A minibinder for a LysR-family helix-turn-helix protein

The surface this binder covers is a patch of helices and loops on a LysR-family regulatory helix-turn-helix protein from Pseudomonadota. The binder, 93 residues long, meets it mainly with a sheet of strands. All structures and binding outcomes here are computed predictions, and none comes from an experiment.

Target sequence: MIETRLLRQFIALAEEPDFRRAAERLHMAQPPLSQAILRLEEQLGYPVFARTNRKVDLTAAGTAFLATARQVLAALEQGVAETRRVAQGRAGHLRPGFIQVTPYAHVLDALPFPLCT

Starting binder sequence: QRFRRGDADVYLVPNEDGTLDVYMYYYEDGAQVEEVFTITDVRDMARLYAALERWAETGDEADAEEIADLLAAASEEAGDPGLRARILRALLQ

The predicted pose of the binder on its target:
């Protein structure tokens, strides 16, 4: 199974095709990043970076997978946000006799409203 | 273990079977290059380690030449006529 950590590592190298810069962005050493990319390629069954000229460039398969990797992570982020919204909506139900806006009045101080909060 | 001088990075990564992987990173024409080597002879591992320590500290050409010799000899691309020269150039930048 391809873990989301591998997707983030792949995206970082695709965006910074330099092991040093990508590894710094990820707060890791260069060889573990290289090993992670090889593991991703093994799981996919195809290389995502060309190394035949010793440089790090995306292959056609790598370009296609970059689009997929971004969509997967974006969908996960959207799912987390929706889960939070649903959970907070349920937590935000006012009960009979409970006249507070107010489990959520304090949350309004944290919202990006220009109301002195 | 990491050894660094200038824009060259060399990492020694021991394997469970007793061999030593060497990851070398350097720049060629503004782009990063990764070279990976496997050293199997324990005496060559010791020579490489000592030469890397000295090279990282002093940048001595003799040490860079010894590192390049050891890595080029370990490469399955030993027939690549430019490999040793590229390694040596990277170590001396």
């Amino acid at each position: 199974m391809i873990e989301t950590r591998l997707l983030r590592q792949f995206i970082a190298l695709a965006e910074e095709p330099d092991f040093r810069r990508a590894a710094e962005r990820l707060h890791m050493a260069q060889p573990p990043l290289s090993q992670a990319i090889l593991r991703l390629e093994e799981q996919l069954g195809y290389p995502v970076f060309a190394r035949t000229n010793r440089k790090v460039d995306l292959t056609a398969a790598g370009t296609a997978f970059l689009a997929t990797a971004r969509q997967v992570l974006a969908a996960l982020e959207q799912g987390v946000a929706e889960t939070r919204r649903v959970a907070q909506g349920r937590a935000g139900h006012l009960r009979p006799g409970f006249i507070q806006v107010t489990p959520y009045a304090h949350v309004l101080d944290a919202l990006p409203f220009p109301l002195c909060t | 273990q990491r050894f660094r001088r200038g824009d060259a990075d060399v990492y020694l990564v021991p394997n469970e079977d007793g061999t030593l992987d060497v990851y070398m990173y350097y720049y060629e024409d503004g782009a990063q290059v990764e070279e990976v080597f496997t050293i199997t002879d324990v005496r060559d591992m010791a020579r490489l380690y000592a030469a890397l320590e000295r090279w990282a500290e002093t940048g001595d050409e003799a040490d860079a030449e010894e590192i390049a010799d050891l890595l080029a000899a370990a490469s399955e691309e030993a027939g690549d006529p430019g490999l040793r020269a590229r390694i040596l150039r990277a170590l001396l930048q």

On the target, helices present F19, R20, Q30, P31, S34 and Q35, while loops supply D18, R54 and K55. At the start, binder Y11, V13, Y23 and Y25 gather around target P31, and binder Y27 lies against target D18 and R20. The binder's fourth strand runs past target F19 and R54. Each step mutates the running best, initially the starting binder, and is compared with it.

Step 1. What does Y25->N + E34->F do to the binder?

Prediction: Affinity decreases sharply, and no reliable bound arrangement emerges. Binder Y25, on strand 3, rests on target F19, Q30 and P31. Binder E34, on strand 4, touches target F19 and hydrogen-bonds to target S34. Asparagine offers much less surface than tyrosine, and phenylalanine's side chain cannot make that hydrogen bond, so either mutation could be responsible.

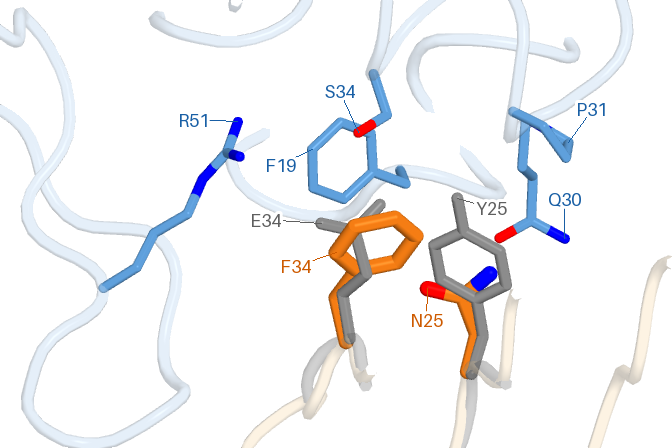
Binder Y25->N + E34->F laid onto the earlier pose near target F19, Q30, P31, S34 and R51, with old side chains gray, new ones orange and target residues blue. These views use one predicted model apiece and draw its polar contacts as dashes; only those that persist from model to model count as bonds in the text.

Step 2. How does the binder respond to Y25->W?

Prediction: Affinity increases. Tryptophan keeps the tyrosine's contacts with target F19, Q30 and P31 and also reaches target S34, so its broader ring probably covers this patch more fully. Binder R4 and the G6 backbone now engage target R20, and binder Y23 meets target S34, while binder Q32 gives up its hydrogen bond to target Q30. This variant becomes the running best.

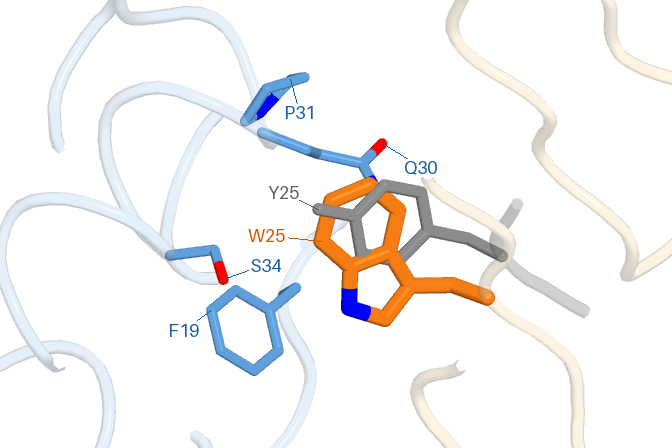
Binder Y25->W with target F19, Q30, P31 and S34.

Step 3. What follows from E28->D + E34->Q?

Prediction: There is a large decrease in affinity. Binder E28, on strand 3, only grazes target K55, and the shorter aspartate has no lasting contact. At binder position 34, glutamine keeps the hydrogen bond to target S34 but loses both the contact with target F19 and the backbone bond to target R54. Binder Q32 also loses its backbone bond to target V56, suggesting that strand 4 loosens from the target's loop. This step alone cannot divide the blame.

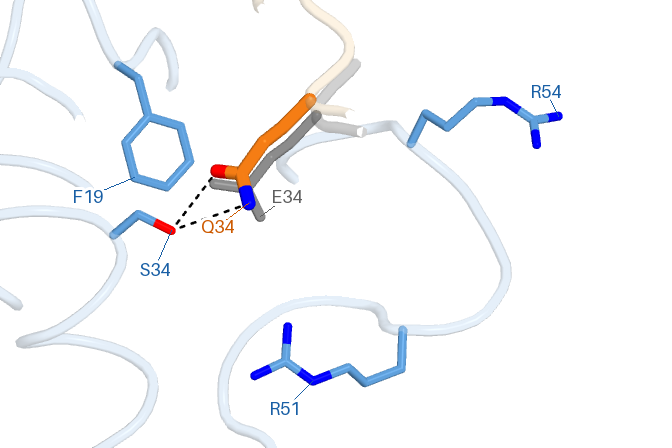
Binder E34->Q with target F19, S34, R51 and R54.

Step 4. What happens with Q32->M?

Prediction: Affinity decreases steeply. Binder Q32, on strand 4, hydrogen-bonds to target D18 and the backbone of target F19, and pairs backbone to backbone with target V56. Methionine lies against target D18, F19 and R20 but keeps none of those bonds. The backbone bond from binder E34 to target R54 goes too. The glutamine's amide likely anchors the strand in a way that nonpolar contact cannot.

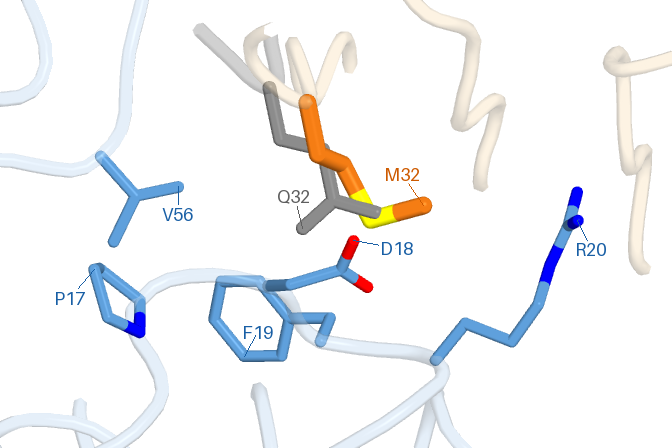
Binder Q32->M with target P17, D18, F19, R20 and V56.

Step 5. How does Y11->N + V33->W fare?

Prediction: A large decrease in affinity leaves the complex without a dependable model. Binder Y11, on strand 2, hydrogen-bonds to target Q30 and lies over Q30 and P31, while binder V33, on strand 4, rests against target R54. Asparagine may be too short or tryptophan too bulky, and the two effects cannot be separated.

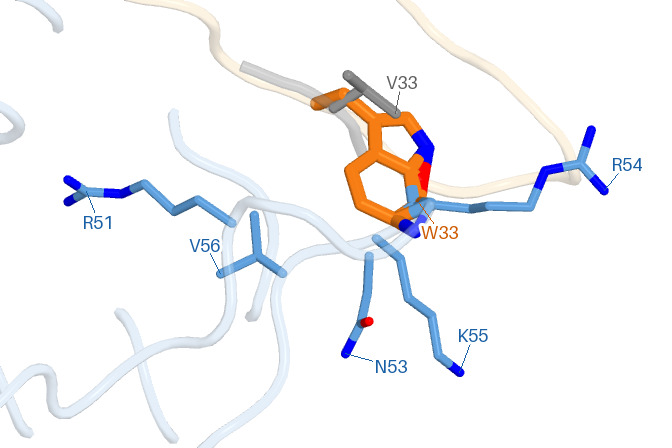
Binder V33->W with target R51, N53, R54, K55 and V56.

Step 6. What does E34->Q do by itself?

Prediction: Affinity decreases, though less than in step 3. The glutamine holds the bonds to target S34 and the backbone of target R54, but it leaves target F19, and binder D9 again loses a hydrogen bond to target Q30. Since the two side chains are nearly the same shape, glutamate's charge may matter beside this arginine-rich surface. The comparison also suggests that E28->D adds to the loss in step 3.

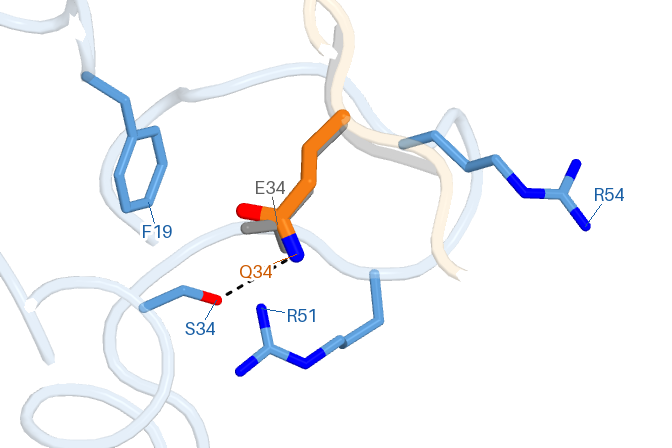
Binder E34->Q with target F19, S34, R51 and R54.

Step 7. What is the effect of Y23->I?

Prediction: Affinity decreases greatly, with no trustworthy placement of the binder. Binder Y23, on strand 3, covers target P31 and S34 and hydrogen-bonds to target Q35. Aromatic rings stack well against proline, and isoleucine has neither a ring nor a hydroxyl, which plausibly explains the loss.

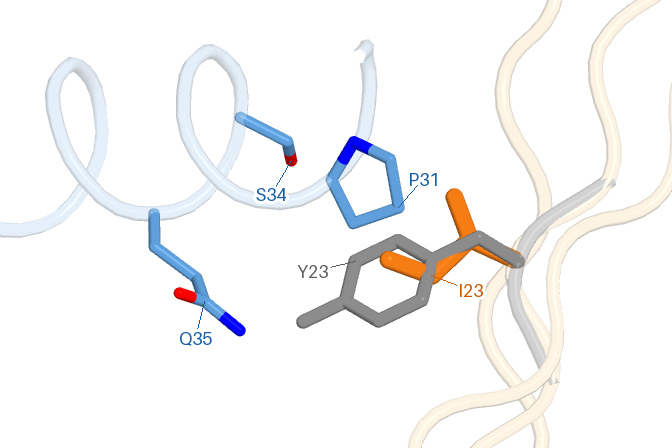
Binder Y23->I laid onto the earlier pose near target P31, S34 and Q35.

Step 8. Where does A8->Y lead?

Prediction: It decreases affinity. Binder position 8, on strand 2, only brushes target R20 with either side chain. Binder D9 gains contact with target Q30, but binder W25 leaves target S34 and binder E77 loses its salt bridge to target R54. The large ring may act indirectly, by shifting how the binder sits.

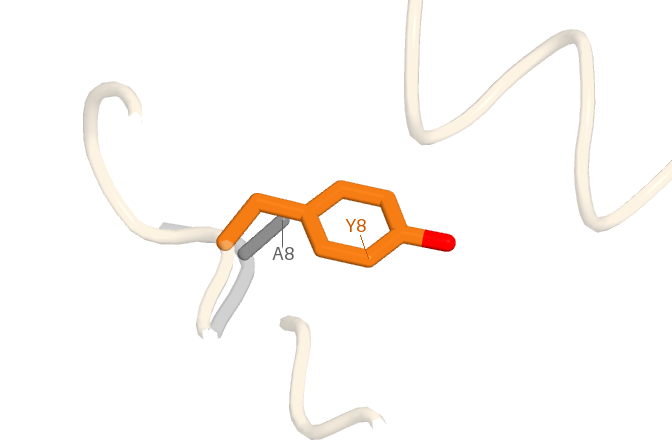
Binder A8->Y, with no target residue close enough to be drawn.

Step 9. How does D9->L turn out?

Prediction: The decrease in affinity is large, and the binder finds no convincing position. Binder D9, on strand 2, forms a salt bridge with target R20 and a hydrogen bond to target Q30. Leucine is of similar size but can make neither, so this spot appears to need polar chemistry.

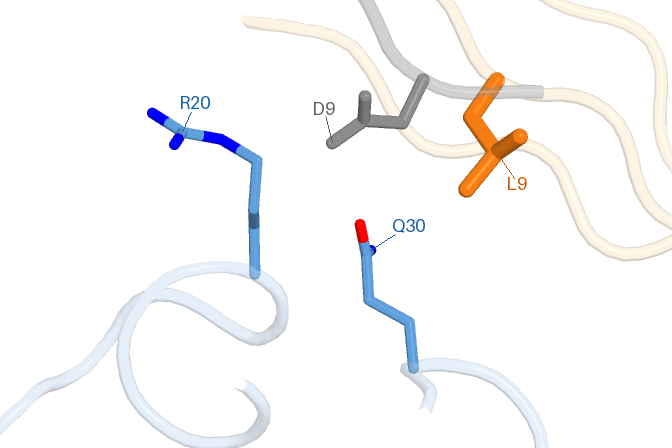
Binder D9->L with target R20 and Q30.

Step 10. What comes of W25->V?

Prediction: Affinity decreases markedly, and the bound geometry becomes uncertain. Binder W25 spans target F19, Q30, P31 and S34. Valine is nonpolar and suits a strand, but is probably too small to fill that space. The order of tryptophan, then tyrosine, then valine points to the value of a broad ring.

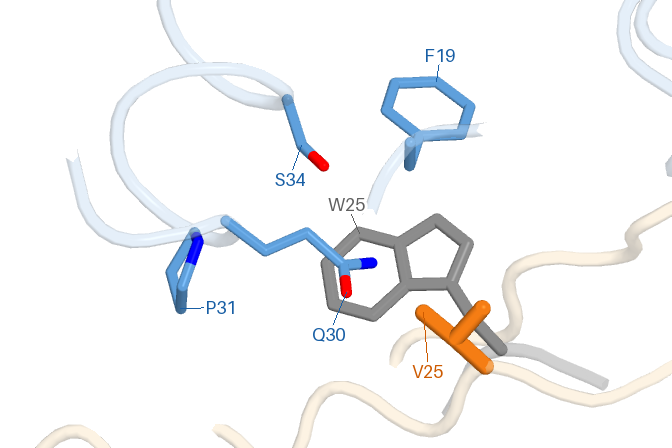
Binder W25->V with target F19, Q30, P31 and S34.

Step 11. What about W25->Y + E34->R?

Prediction: Affinity decreases heavily, with no reliable model of the complex. Tyrosine gives back the extra ring surface, and arginine reverses the charge of the binder residue that bonds to target S34 and R54. The variant differs from the starting binder only by E34->R, and that binder has a defined interface. This implicates the arginine, perhaps through its length or repulsion from target R54.

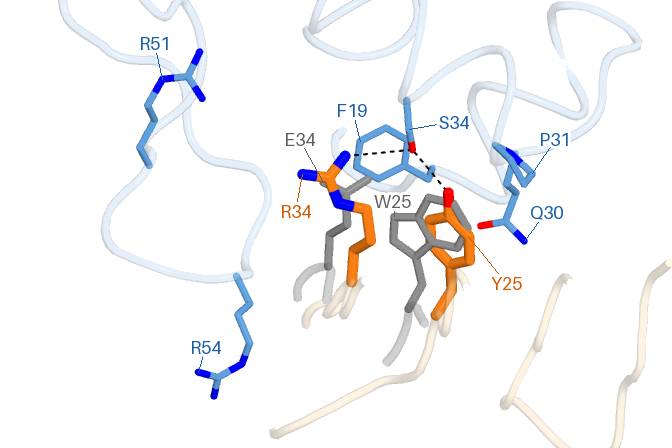
Binder W25->Y + E34->R with target F19, Q30, P31, S34, R51 and R54.

Step 12. What does A8->V bring?

Prediction: An increase in affinity makes this the running best. Like alanine, valine hardly reaches target R20. Binder D9 gains contact with target Q30 and binder W25 leaves target S34, as with tyrosine here, and binder Q32 loses its hydrogen bond to target D18. These contacts do not explain the gain. Valine's preference for strands may steady the sheet without tyrosine's bulk.

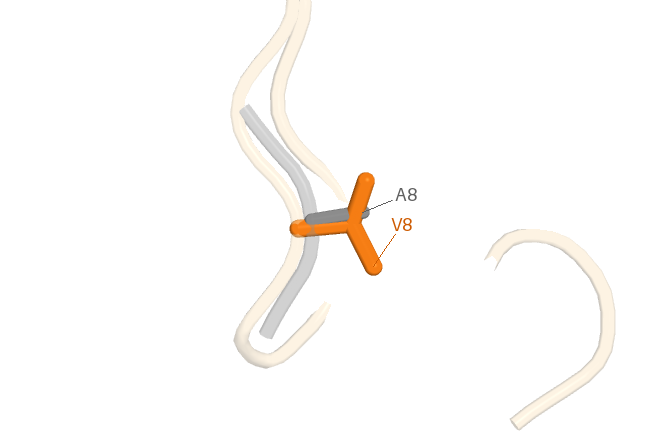
Binder A8->V, with no target residue close enough to be drawn.

Step 13. What results from E35->Q + D80->E?

Prediction: Affinity increases, and both mutations pass into the running best. At binder position 35, on strand 4, glutamine still lies against target R54 but gives up the glutamate's salt bridge. Binder D80, in a loop, is by now only fleetingly near target R54, and its replacement makes no stable contact. Binder Q32 also stops resting on target F19. The contacts offer no clear reason for the gain, and neither mutation can be credited alone.

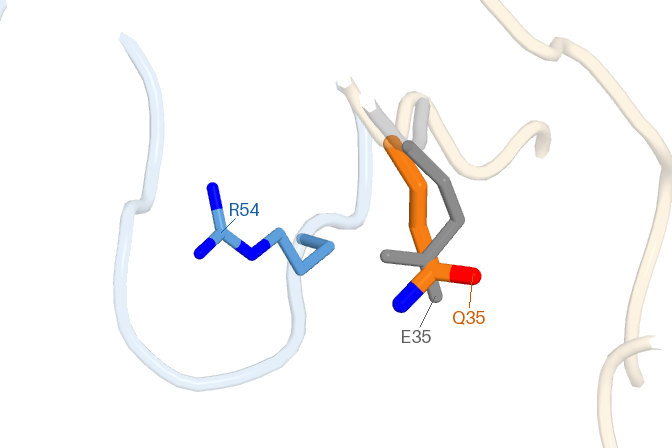
Binder E35->Q with target R54.

Step 14. Does D44->E make a difference?

Prediction: Affinity is essentially unchanged, and the running best stays. Binder position 44, in helix 1, has no lasting target contact with either acidic side chain.

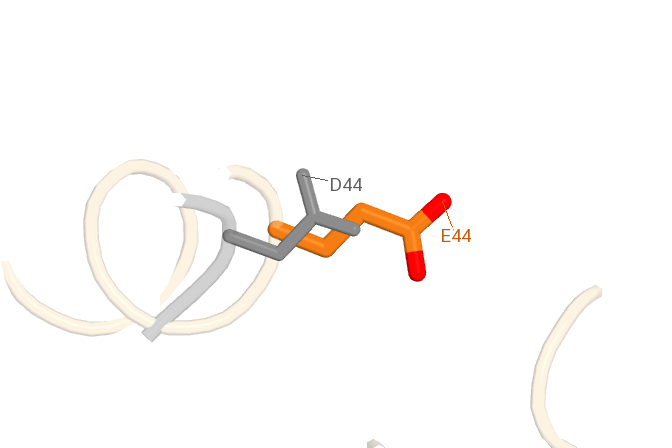
Binder D44->E, with no target residue close enough to be drawn.

Step 15. How does D69->S compare?

Prediction: Affinity holds about level, so D69 remains. The mutation removes a charge from binder helix 2, where neither residue engages the target.

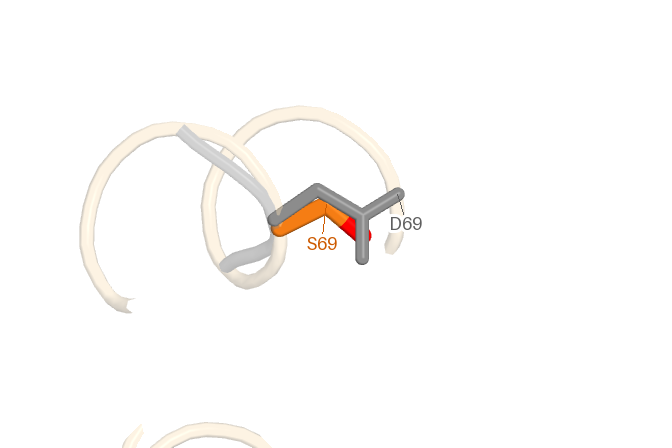
Binder D69->S, with no target residue close enough to be drawn.

Step 16. What changes with R2->M?

Prediction: There is little change in affinity, and the mutation is not kept. Binder position 2, on strand 1, makes no persistent target contact whether charged or nonpolar.

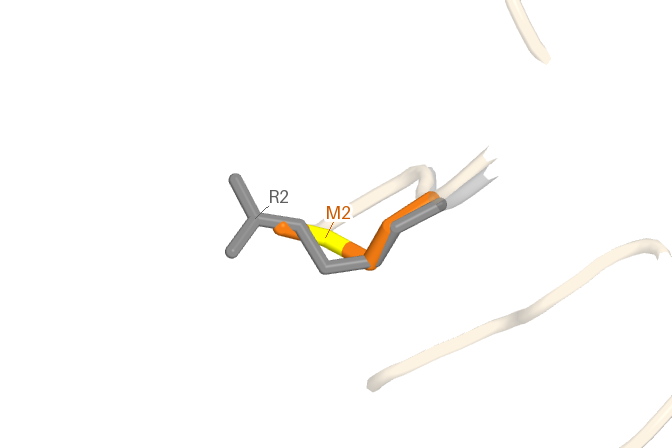
Binder R2->M, with no target residue close enough to be drawn.

Step 17. How does the binder take Q32->R + E34->F?

Prediction: Affinity decreases sharply, and no credible bound arrangement remains. In the running best, binder Q32 bonds to target D18, F19 and V56, and binder E34 to target S34 and R54. Arginine could in principle pair with target D18, but it is longer than glutamine and brings positive charge near target R20. Phenylalanine removes a carboxylate. Either could unsettle strand 4.

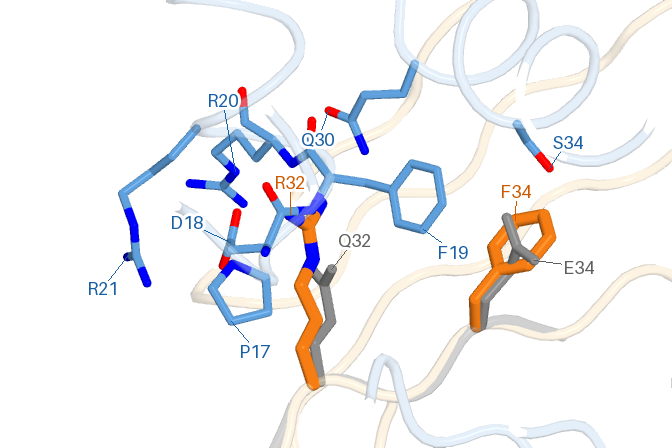
Binder Q32->R + E34->F laid onto the earlier pose near target P17, D18, F19, R20, R21, Q30 and S34.

Step 18. What is the outcome of D21->T?

Prediction: Affinity stays much the same, as neither residue at this strand 3 position of the binder keeps contact with the target. The running best is retained.

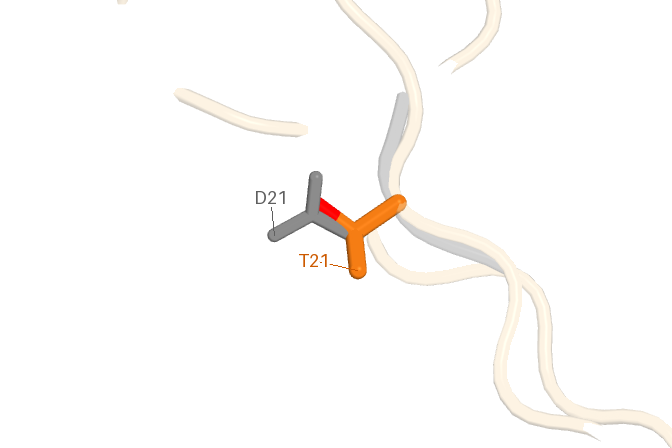
Binder D21->T, with no target residue close enough to be drawn.

The best design overall is the one from step 13, carrying A8->V + Y25->W + E35->Q + D80->E. Its predicted affinity shows a large increase over the start, and its interface is modelled with confidence.

Final binder sequence: QRFRRGDVDVYLVPNEDGTLDVYMWYYEDGAQVEQVFTITDVRDMARLYAALERWAETGDEADAEEIADLLAAASEEAGEPGLRARILRALLQ

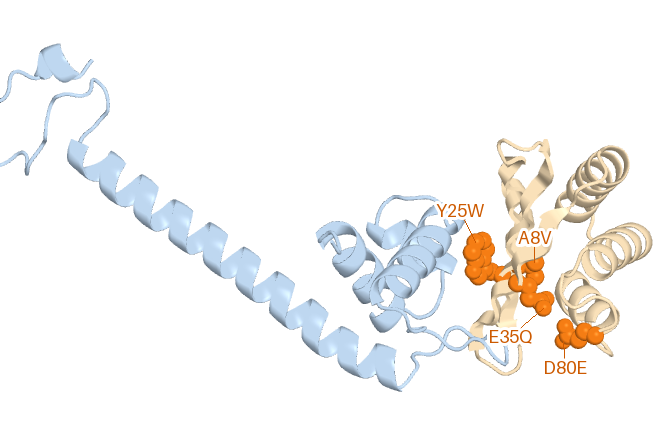
The whole final complex, with the target pale blue, the binder pale orange and side chains that differ from the start shown as orange spheres.

Against this target, the predictions favor aromatic rings around target P31: tryptophan at binder position 25, which also covers target F19 and Q30, and tyrosine at 23, which reaches target Q35. Binder Y11 belongs to the same cluster, though it is never tested alone. Around those rings they favor specific polar residues: binder D9 for target R20 and Q30, binder Q32 for target D18 and the F19 backbone, and binder E34 for target S34. Binder Q32 and E34 also pair with the backbone of the target loop at V56 and R54.

At the margins, the predictions favor valine over alanine or tyrosine at binder position 8, and binder Q35 and E80 as a pair. The substitutions tried at binder positions 2, 21, 44 and 69 matter little. They argue against small aliphatic side chains at binder 23 and 25, nonpolar replacements at 9 and 32, and removing or reversing the negative charge at 34.